Antibody Substitutions Against a Bacterial Rhodanese Domain-Containing Protein

The target is a bacterial rhodanese domain-containing protein: MVARKTIDELLAQARAGLVRVGPHEARDAIRGGALLIDIRSESQRAADGIVPDAIWFARNVLEWRCDPSCEARDDRVGGLERRLIVMCDAGYQSSLGAATLQQLGFASATDLVGGFQAWRAAGLQVAALVETSETR

The starting antibody Fv, numbered sequentially along each chain: VH: EVQLVQSGAEVKKPGESLRISCKGSGYTFSSYWTEWVRQMPGKGLEWMGDIYLSLGWLTYSPSFQGHVTISADKSISTAYLQWSSLKASDTAMYYCARPPTRGGPYFGYWGQGTLVTVSS VL: DIVMTQTPLSLPVTPGEPASISCKSSQSLPKYNAGRNVLTWYLQKPGQSPQLLIYWVSKRFSGVPDRFSGSGSGTDFTLKISRVEAEDVGVYYCQNFKNSTFTFGQGTKLEIK

Backbone model:
Amino acid sequence: MVARKTIDELLAQARAGLVRVGPHEARDAIRGGALLIDIRSESQRAADGIVPDAIWFARNVLEWRCDPSCEARDDRVGGLERRLIVMCDAGYQSSLGAATLQQLGFASATDLVGGFQAWRAAGLQVAALVETSETR
Amino acid sequence: EVQLVQSGAEVKKPGESLRISCKGSGYTFSSYWTEWVRQMPGKGLEWMGDIYLSLGWLTYSPSFQGHVTISADKSISTAYLQWSSLKASDTAMYYCARPPTRGGPYFGYWGQGTLVTVSS
Amino acid sequence: DIVMTQTPLSLPVTPGEPASISCKSSQSLPKYNAGRNVLTWYLQKPGQSPQLLIYWVSKRFSGVPDRFSGSGSGTDFTLKISRVEAEDVGVYYCQNFKNSTFTFGQGTKLEIK
């Protein structure tokens, strides 16, 4: 019989393998070549705005957009050595996504503590979502 | 082609104000950091601070915080370095620079420099 | 906060000979893009603006001859020139990026004997 885990236990397990970053650390990392991946919903982006330098992949396709073996991979992700920083709204589902990206070979993948809300609360710049040719 | 063109040499007296400029061309100015670097006569390079207009980011080296003002005018693709009251110790060559990529933490393109001389 | 110490400060060399410049940081440098420390080398030739040579410890910038190489990790970094040419004269600077700030080493003046 497989023992049941709570969502908090799964988050703790995922986070044990992550070197998570706060908003200012993320800003420096992005400047240093890391990729910020916004996995928030279209409605959250429309309502609250975006981080202009981030790439958007909806959470439900994140792994396929990143996996080097996948036809749907986005070339902007780069190689397995690149640090991927996953950003959700509040810093929960992003931890699960980041842990999965590490299993795909992105050994330095992590997530943003507190998500987009922490980024904005830290006074870092956001922009309004403008209709673009951006693909998910 | 990417170019950074700085304003001409300045000769000033202590206590005077000054603003020098760095005009970028051949790229989307607001999408790249613009860096400021000081080189005192016979001395090495010192990073002063930078500006990134797309995100409104402005950073000063702790050594220069409160001593200079960095600003920019997106409409004419120009960054500025400004003193409200010059000192003789501000005599130096001042360079602007930008990374070769939007997010690179290294300076790939440099302006020609602006010599500022502050003497009584 | 971080001190970058270059040695030697003056480096007279004979053309065709190798040269080696050390850059040591007072703290371990970050690997923001997980691959390599953020450590950069510049050359300032006499009367010119600085120019980028090496970034991310060992990557040569476009147009930089392969006689230039960088290495190191953590706190200790080295720039090597396998065969010095007359055009290599100038001052070499290392640079880091940490905590949103850049810090240069004090420079190494390379001269022809």

All structures and binding effects here are computed estimates that would need checking by experiment.

What happens when heavy-chain p.Tyr52Phe and p.Leu55Asp are made together? Result: predicted affinity is lower. Tyr52 hydrogen-bonds to target Asp53, and Leu55 rests against target Pro52 and Gln125. The variant cannot be placed reliably, but removing a hydroxyl and adding negative charge near an aspartate could both contribute.

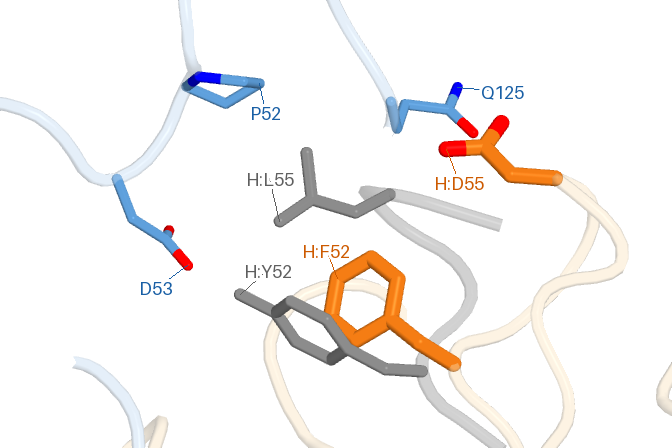
Heavy-chain p.Tyr52Phe and p.Leu55Asp overlaid on the earlier pose near target Pro52, Asp53 and Gln125, with old side chains gray, new ones orange and target residues blue. Throughout, dashed lines are the polar contacts of just the one model drawn; the description keeps to bonds found in a majority of the models.

How about heavy-chain p.Trp33Leu with p.Tyr52Ile? Result: a large predicted loss. Trp33 lies against target Arg31, and aromatic rings suit arginine's flat, charged end. This step removes that ring and Tyr52's hydroxyl, and with no dependable pose, neither substitution can be singled out.

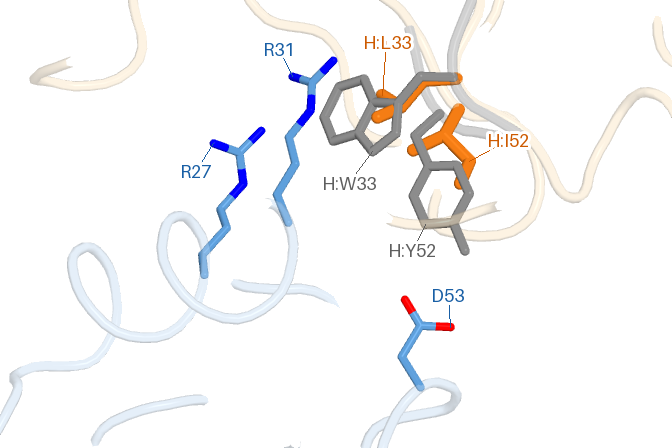
Heavy-chain p.Trp33Leu and p.Tyr52Ile overlaid on the earlier pose, with target Arg27, Arg31 and Asp53.

What does light-chain p.Asn99Ile do? Result: it is predicted to weaken binding greatly. Asn99 only grazes target Asp28, and the variant's placement is uncertain, so contacts explain little. A branched, nonpolar side chain may disturb the shape of CDR-L3.

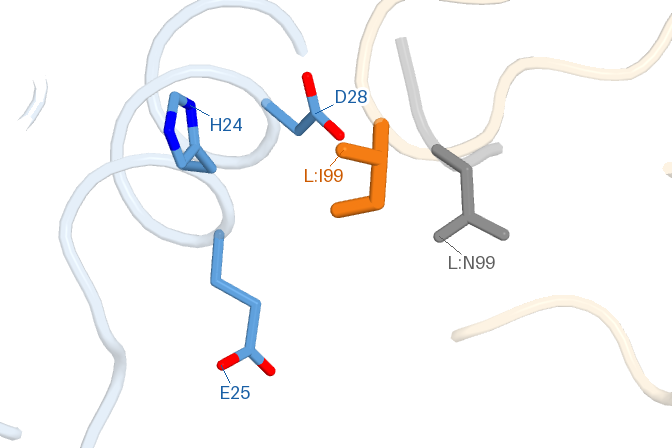
Light-chain p.Asn99Ile overlaid on the earlier pose, with target His24, Glu25 and Asp28.

And light-chain p.Tyr32Asn? Result: the variant underperforms badly in silico. Tyr32 covers target Asp28 and Ala29 on a helix. No trustworthy pose emerges, but asparagine is probably too small to replace the ring's broad surface.

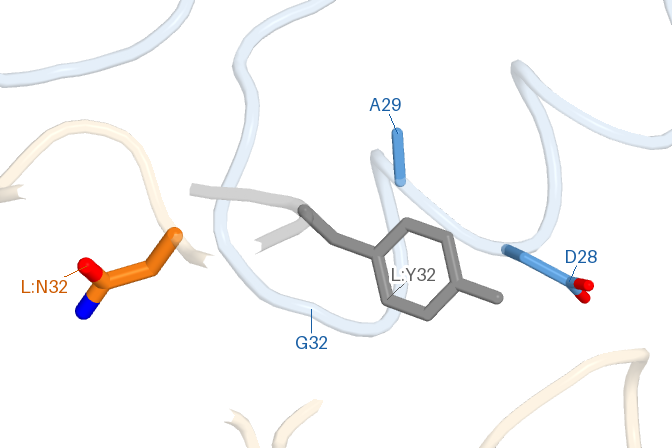
Light-chain p.Tyr32Asn overlaid on the earlier pose, with target Asp28, Ala29 and Gly32.

What follows from heavy-chain p.Gly103His, in CDR-H3? Result: a predicted gain, and this becomes the running best. Glycine merely brushes the target, whereas histidine presses against target Ile30, Arg31 and Asp53 and hydrogen-bonds to the last. Its ring apparently fills unused space while offering the carboxylate a partner. Light-chain Asn33 also gains a hydrogen bond to the backbone of target Gly33, while light-chain Ser100 loses one to target Arg27.

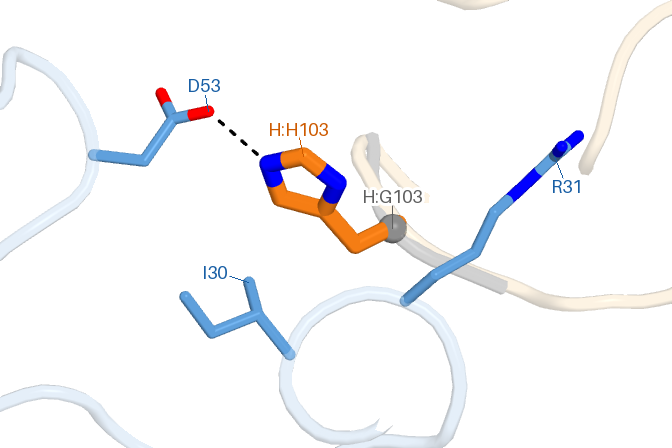
Heavy-chain p.Gly103His with target Ile30, Arg31 and Asp53.

Suppose the next step pairs light-chain p.Tyr32Asn with p.Ser100Gly? Result: predicted affinity is far lower, and the running best stands. Tyr32 covers target Asp28, Ala29 and Gly32, while Ser100 hydrogen-bonds to Asp28 through both backbone and side chain. The variant has no settled pose. Since p.Tyr32Asn was already costly alone, this says little about serine's own contribution.

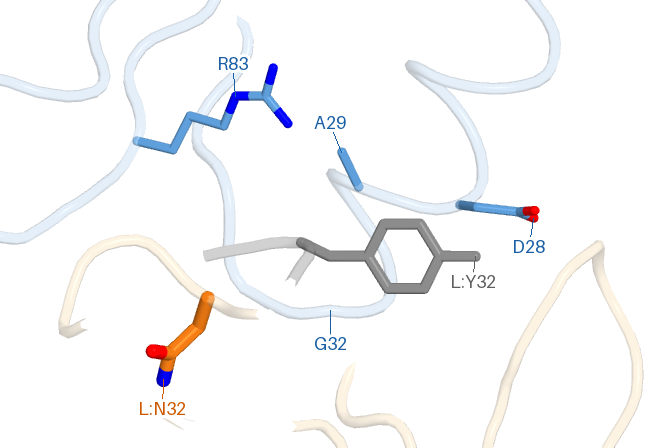
Light-chain p.Tyr32Asn overlaid on the earlier pose, with target Asp28, Ala29, Gly32 and Arg83.

What of heavy-chain p.Trp57Phe with p.His103Gly? Result: the pair is predicted to be deleterious. Phenylalanine keeps tryptophan's contacts with target Arg27 and Trp119 and adds target Leu124, and heavy-chain Leu55 gains a backbone hydrogen bond with target Gln125. Glycine, however, gives up histidine's packing and its bond to target Asp53. Undoing the earlier gain plausibly matters, though both substitutions may contribute.

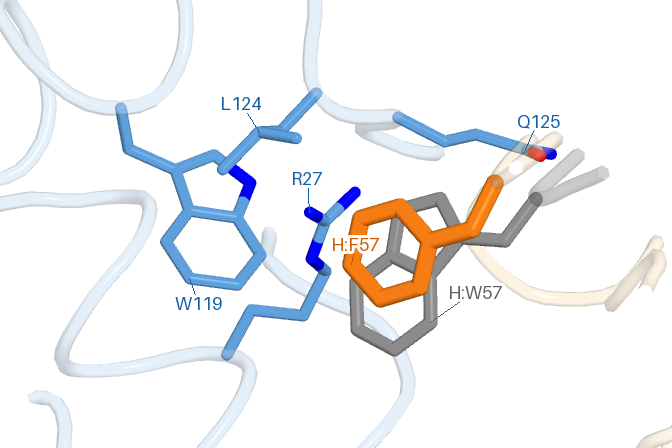
Heavy-chain p.Trp57Phe with target Arg27, Trp119, Leu124 and Gln125.

How do heavy-chain p.Gly56Leu and p.Pro105Val fare? Result: together they are predicted to strengthen binding, and both join the running best. Gly56 skims target Gln125, and Leu56 makes no lasting contact. Valine, like proline, sits against target Arg31 and Gly32. The differences lie elsewhere: the heavy-chain Gly104 backbone now hydrogen-bonds to target Arg31, light-chain Ser100 regains target Arg27, and heavy-chain Tyr52 loses its bond to target Asp53. Replacing proline may let CDR-H3 settle differently, but neither substitution is tested alone.

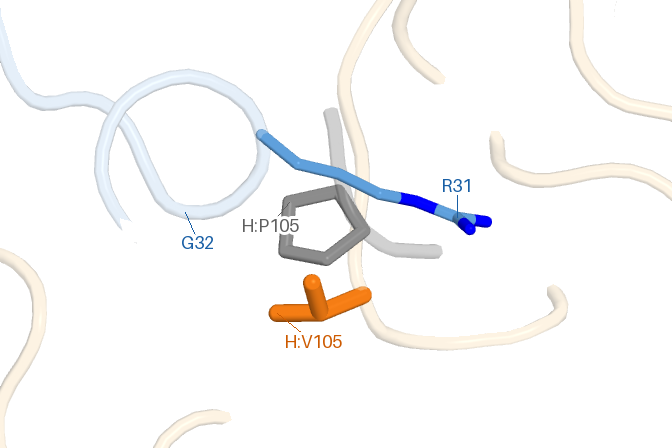
Heavy-chain p.Pro105Val with target Arg31 and Gly32.

What about heavy-chain p.Asp50Glu with light-chain p.Phe97Val? Result: a steep predicted loss. Asp50 forms a salt bridge with target Arg31, and Phe97 lies against that arginine and target Asp28. No reliable pose is found. Glutamate keeps the charge but may be too long, and valine removes a ring, so either could spoil the fit around the arginine.

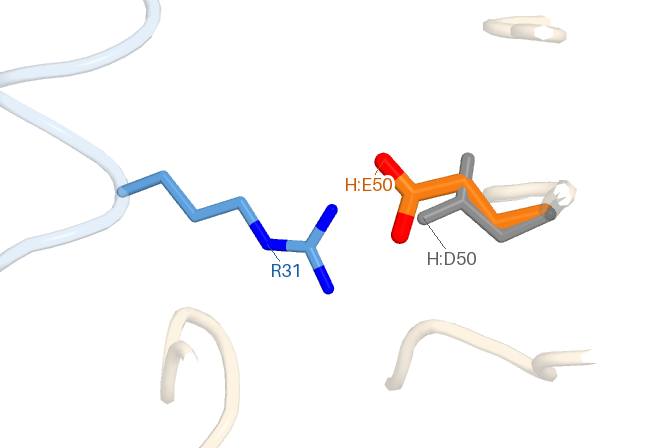
Heavy-chain p.Asp50Glu overlaid on the earlier pose, with target Arg31.

Where do light-chain p.Tyr32Ser and p.Trp56Thr lead? Result: the variant underperforms the running best in silico. Tyr32 covers target Asp28 and Ala29, Trp56 lightly meets target Gly32, and neither smaller replacement keeps a consistent contact. Heavy-chain His103 also loses its bond to target Asp53, and heavy-chain Val105 leaves Gly32, suggesting that one or both rings help seat CDR-H3.

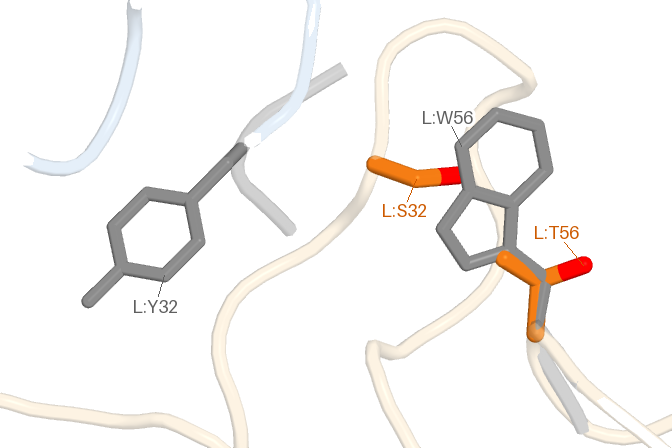
Light-chain p.Tyr32Ser and p.Trp56Thr, with the old binder overlaid on the new pose and no target residue near enough to draw.

What does heavy-chain p.Trp57Phe do by itself? Result: it is predicted to weaken binding. Tryptophan here spans target Arg27 and Gln125, while phenylalanine reaches only the arginine. The larger ring system seems better suited to bridging the target's helix and a neighboring loop.

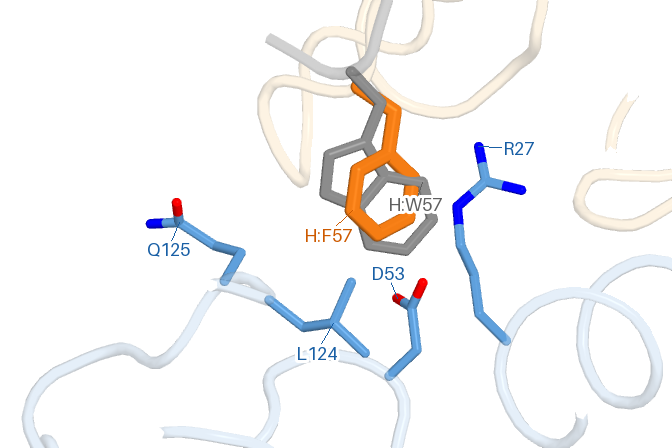
Heavy-chain p.Trp57Phe with target Arg27, Asp53, Leu124 and Gln125.

And heavy-chain p.Val105Ala? Result: predicted affinity falls. Alanine still meets target Arg31 and adds a backbone hydrogen bond to it, but no longer reaches target Gly32, whose backbone now bonds to light-chain Trp56. The new bonds apparently do not make up for valine's bulk.

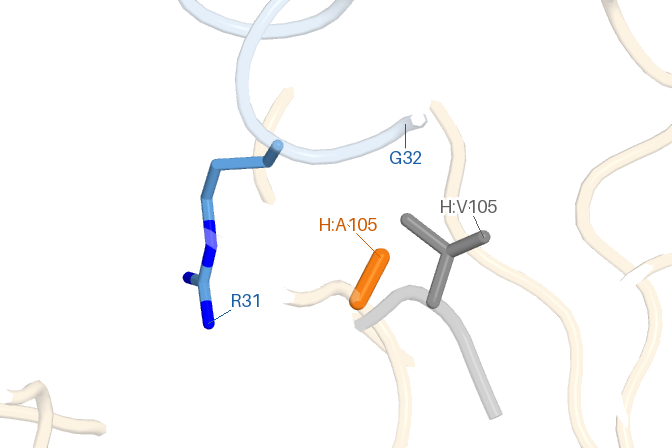
Heavy-chain p.Val105Ala with target Arg31 and Gly32.

What comes of heavy-chain p.Trp33Phe with light-chain p.Asn37Gln? Result: this step outperforms in silico, and both substitutions enter the running best. Phenylalanine keeps a ring against target Arg31, while light-chain position 37 has no persistent contact before or after. Heavy-chain Leu55 now meets target Asp53 and heavy-chain Leu56 meets target Pro52 and Gln125, although heavy-chain Val105 leaves target Gly32. Closer packing of CDR-H2 may explain the gain, but the credit cannot be divided.

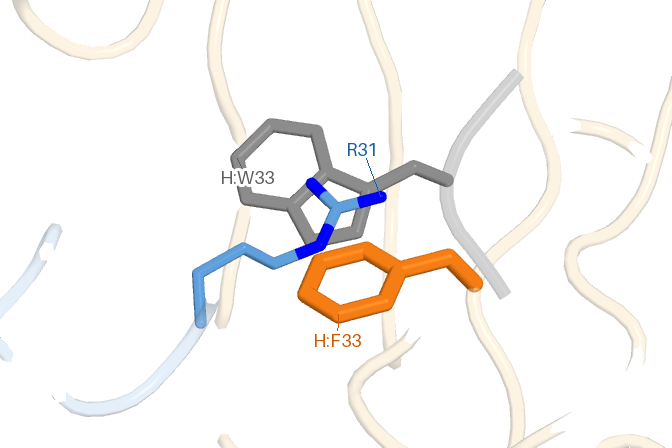
Heavy-chain p.Trp33Phe with target Arg31.

How does heavy-chain p.Leu55Gln compare? Result: it is predicted to be deleterious. Glutamine keeps leucine's contacts with target Pro52 and Asp53 and adds hydrogen bonds to Asp53 and, through its backbone, target Gln125. Yet heavy-chain Leu56 loses target Pro52, and heavy-chain Trp57 loses target Arg31. Nonpolar packing may be worth more here, since a polar group must shed water to form its bonds.

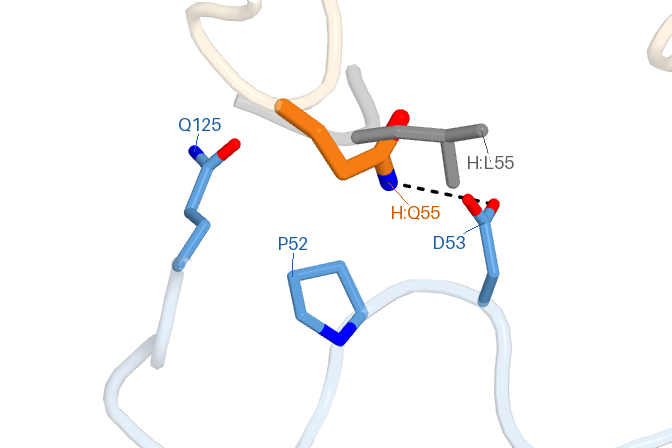
Heavy-chain p.Leu55Gln with target Pro52, Asp53 and Gln125.

What does heavy-chain p.Trp57Phe do in the present background? Result: predicted affinity is much lower. Tryptophan touches target Arg27, Arg31 and Gln125, whereas phenylalanine touches target Arg27 and Trp119. Heavy-chain Leu56 also loses target Pro52, and a new backbone bond between light-chain Asn33 and target Gly32 does not appear to compensate. Again, the smaller ring seems unable to span the site.

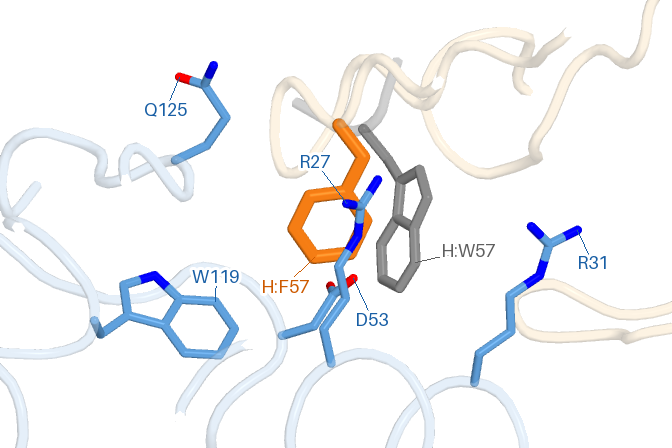
Heavy-chain p.Trp57Phe with target Arg27, Arg31, Asp53, Trp119 and Gln125.

The best design overall carries heavy-chain p.Trp33Phe, p.Gly56Leu, p.Gly103His and p.Pro105Val with light-chain p.Asn37Gln, and its predicted affinity is far higher than at the start: VH: EVQLVQSGAEVKKPGESLRISCKGSGYTFSSYFTEWVRQMPGKGLEWMGDIYLSLLWLTYSPSFQGHVTISADKSISTAYLQWSSLKASDTAMYYCARPPTRHGVYFGYWGQGTLVTVSS VL: DIVMTQTPLSLPVTPGEPASISCKSSQSLPKYNAGRQVLTWYLQKPGQSPQLLIYWVSKRFSGVPDRFSGSGSGTDFTLKISRVEAEDVGVYYCQNFKNSTFTFGQGTKLEIK

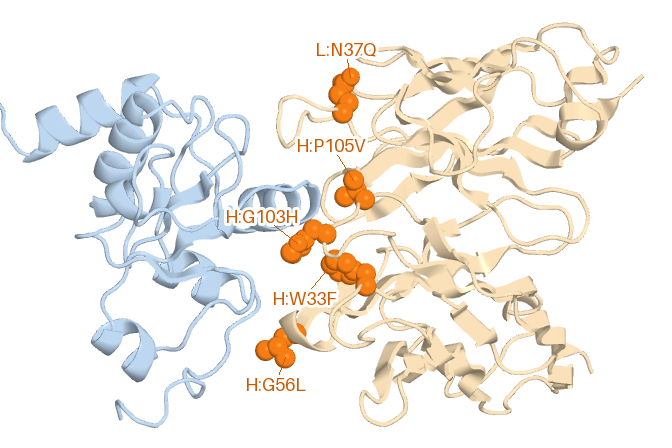
The final complex, with the target pale blue, the binder pale orange and the side chains that differ from the start as orange spheres.

So what does this target want? The predictions favor enclosing target Arg31 with acids, heavy-chain Glu35 and Asp50, and aromatic rings, heavy-chain Phe33 and light-chain Phe97 and Phe102. Along the same helix, they favor light-chain Tyr32 over target Asp28 and Ala29, light-chain Asn99 and Ser100 hydrogen-bonding to Asp28, and heavy-chain Thr59 bonding to target Arg27.

On the heavy chain, they favor tryptophan at 57 reaching from Arg27 to target Gln125, leucines at 55 and 56 against target Pro52, histidine at 103 bonding to target Asp53, and valine over alanine at 105. They disfavor shrinking heavy-chain Trp57 or light-chain Tyr32, placing isoleucine at light-chain 99, and making heavy-chain 55 polar. Extra hydrogen bonds do not improve predicted binding in the steps where they come at the cost of packing.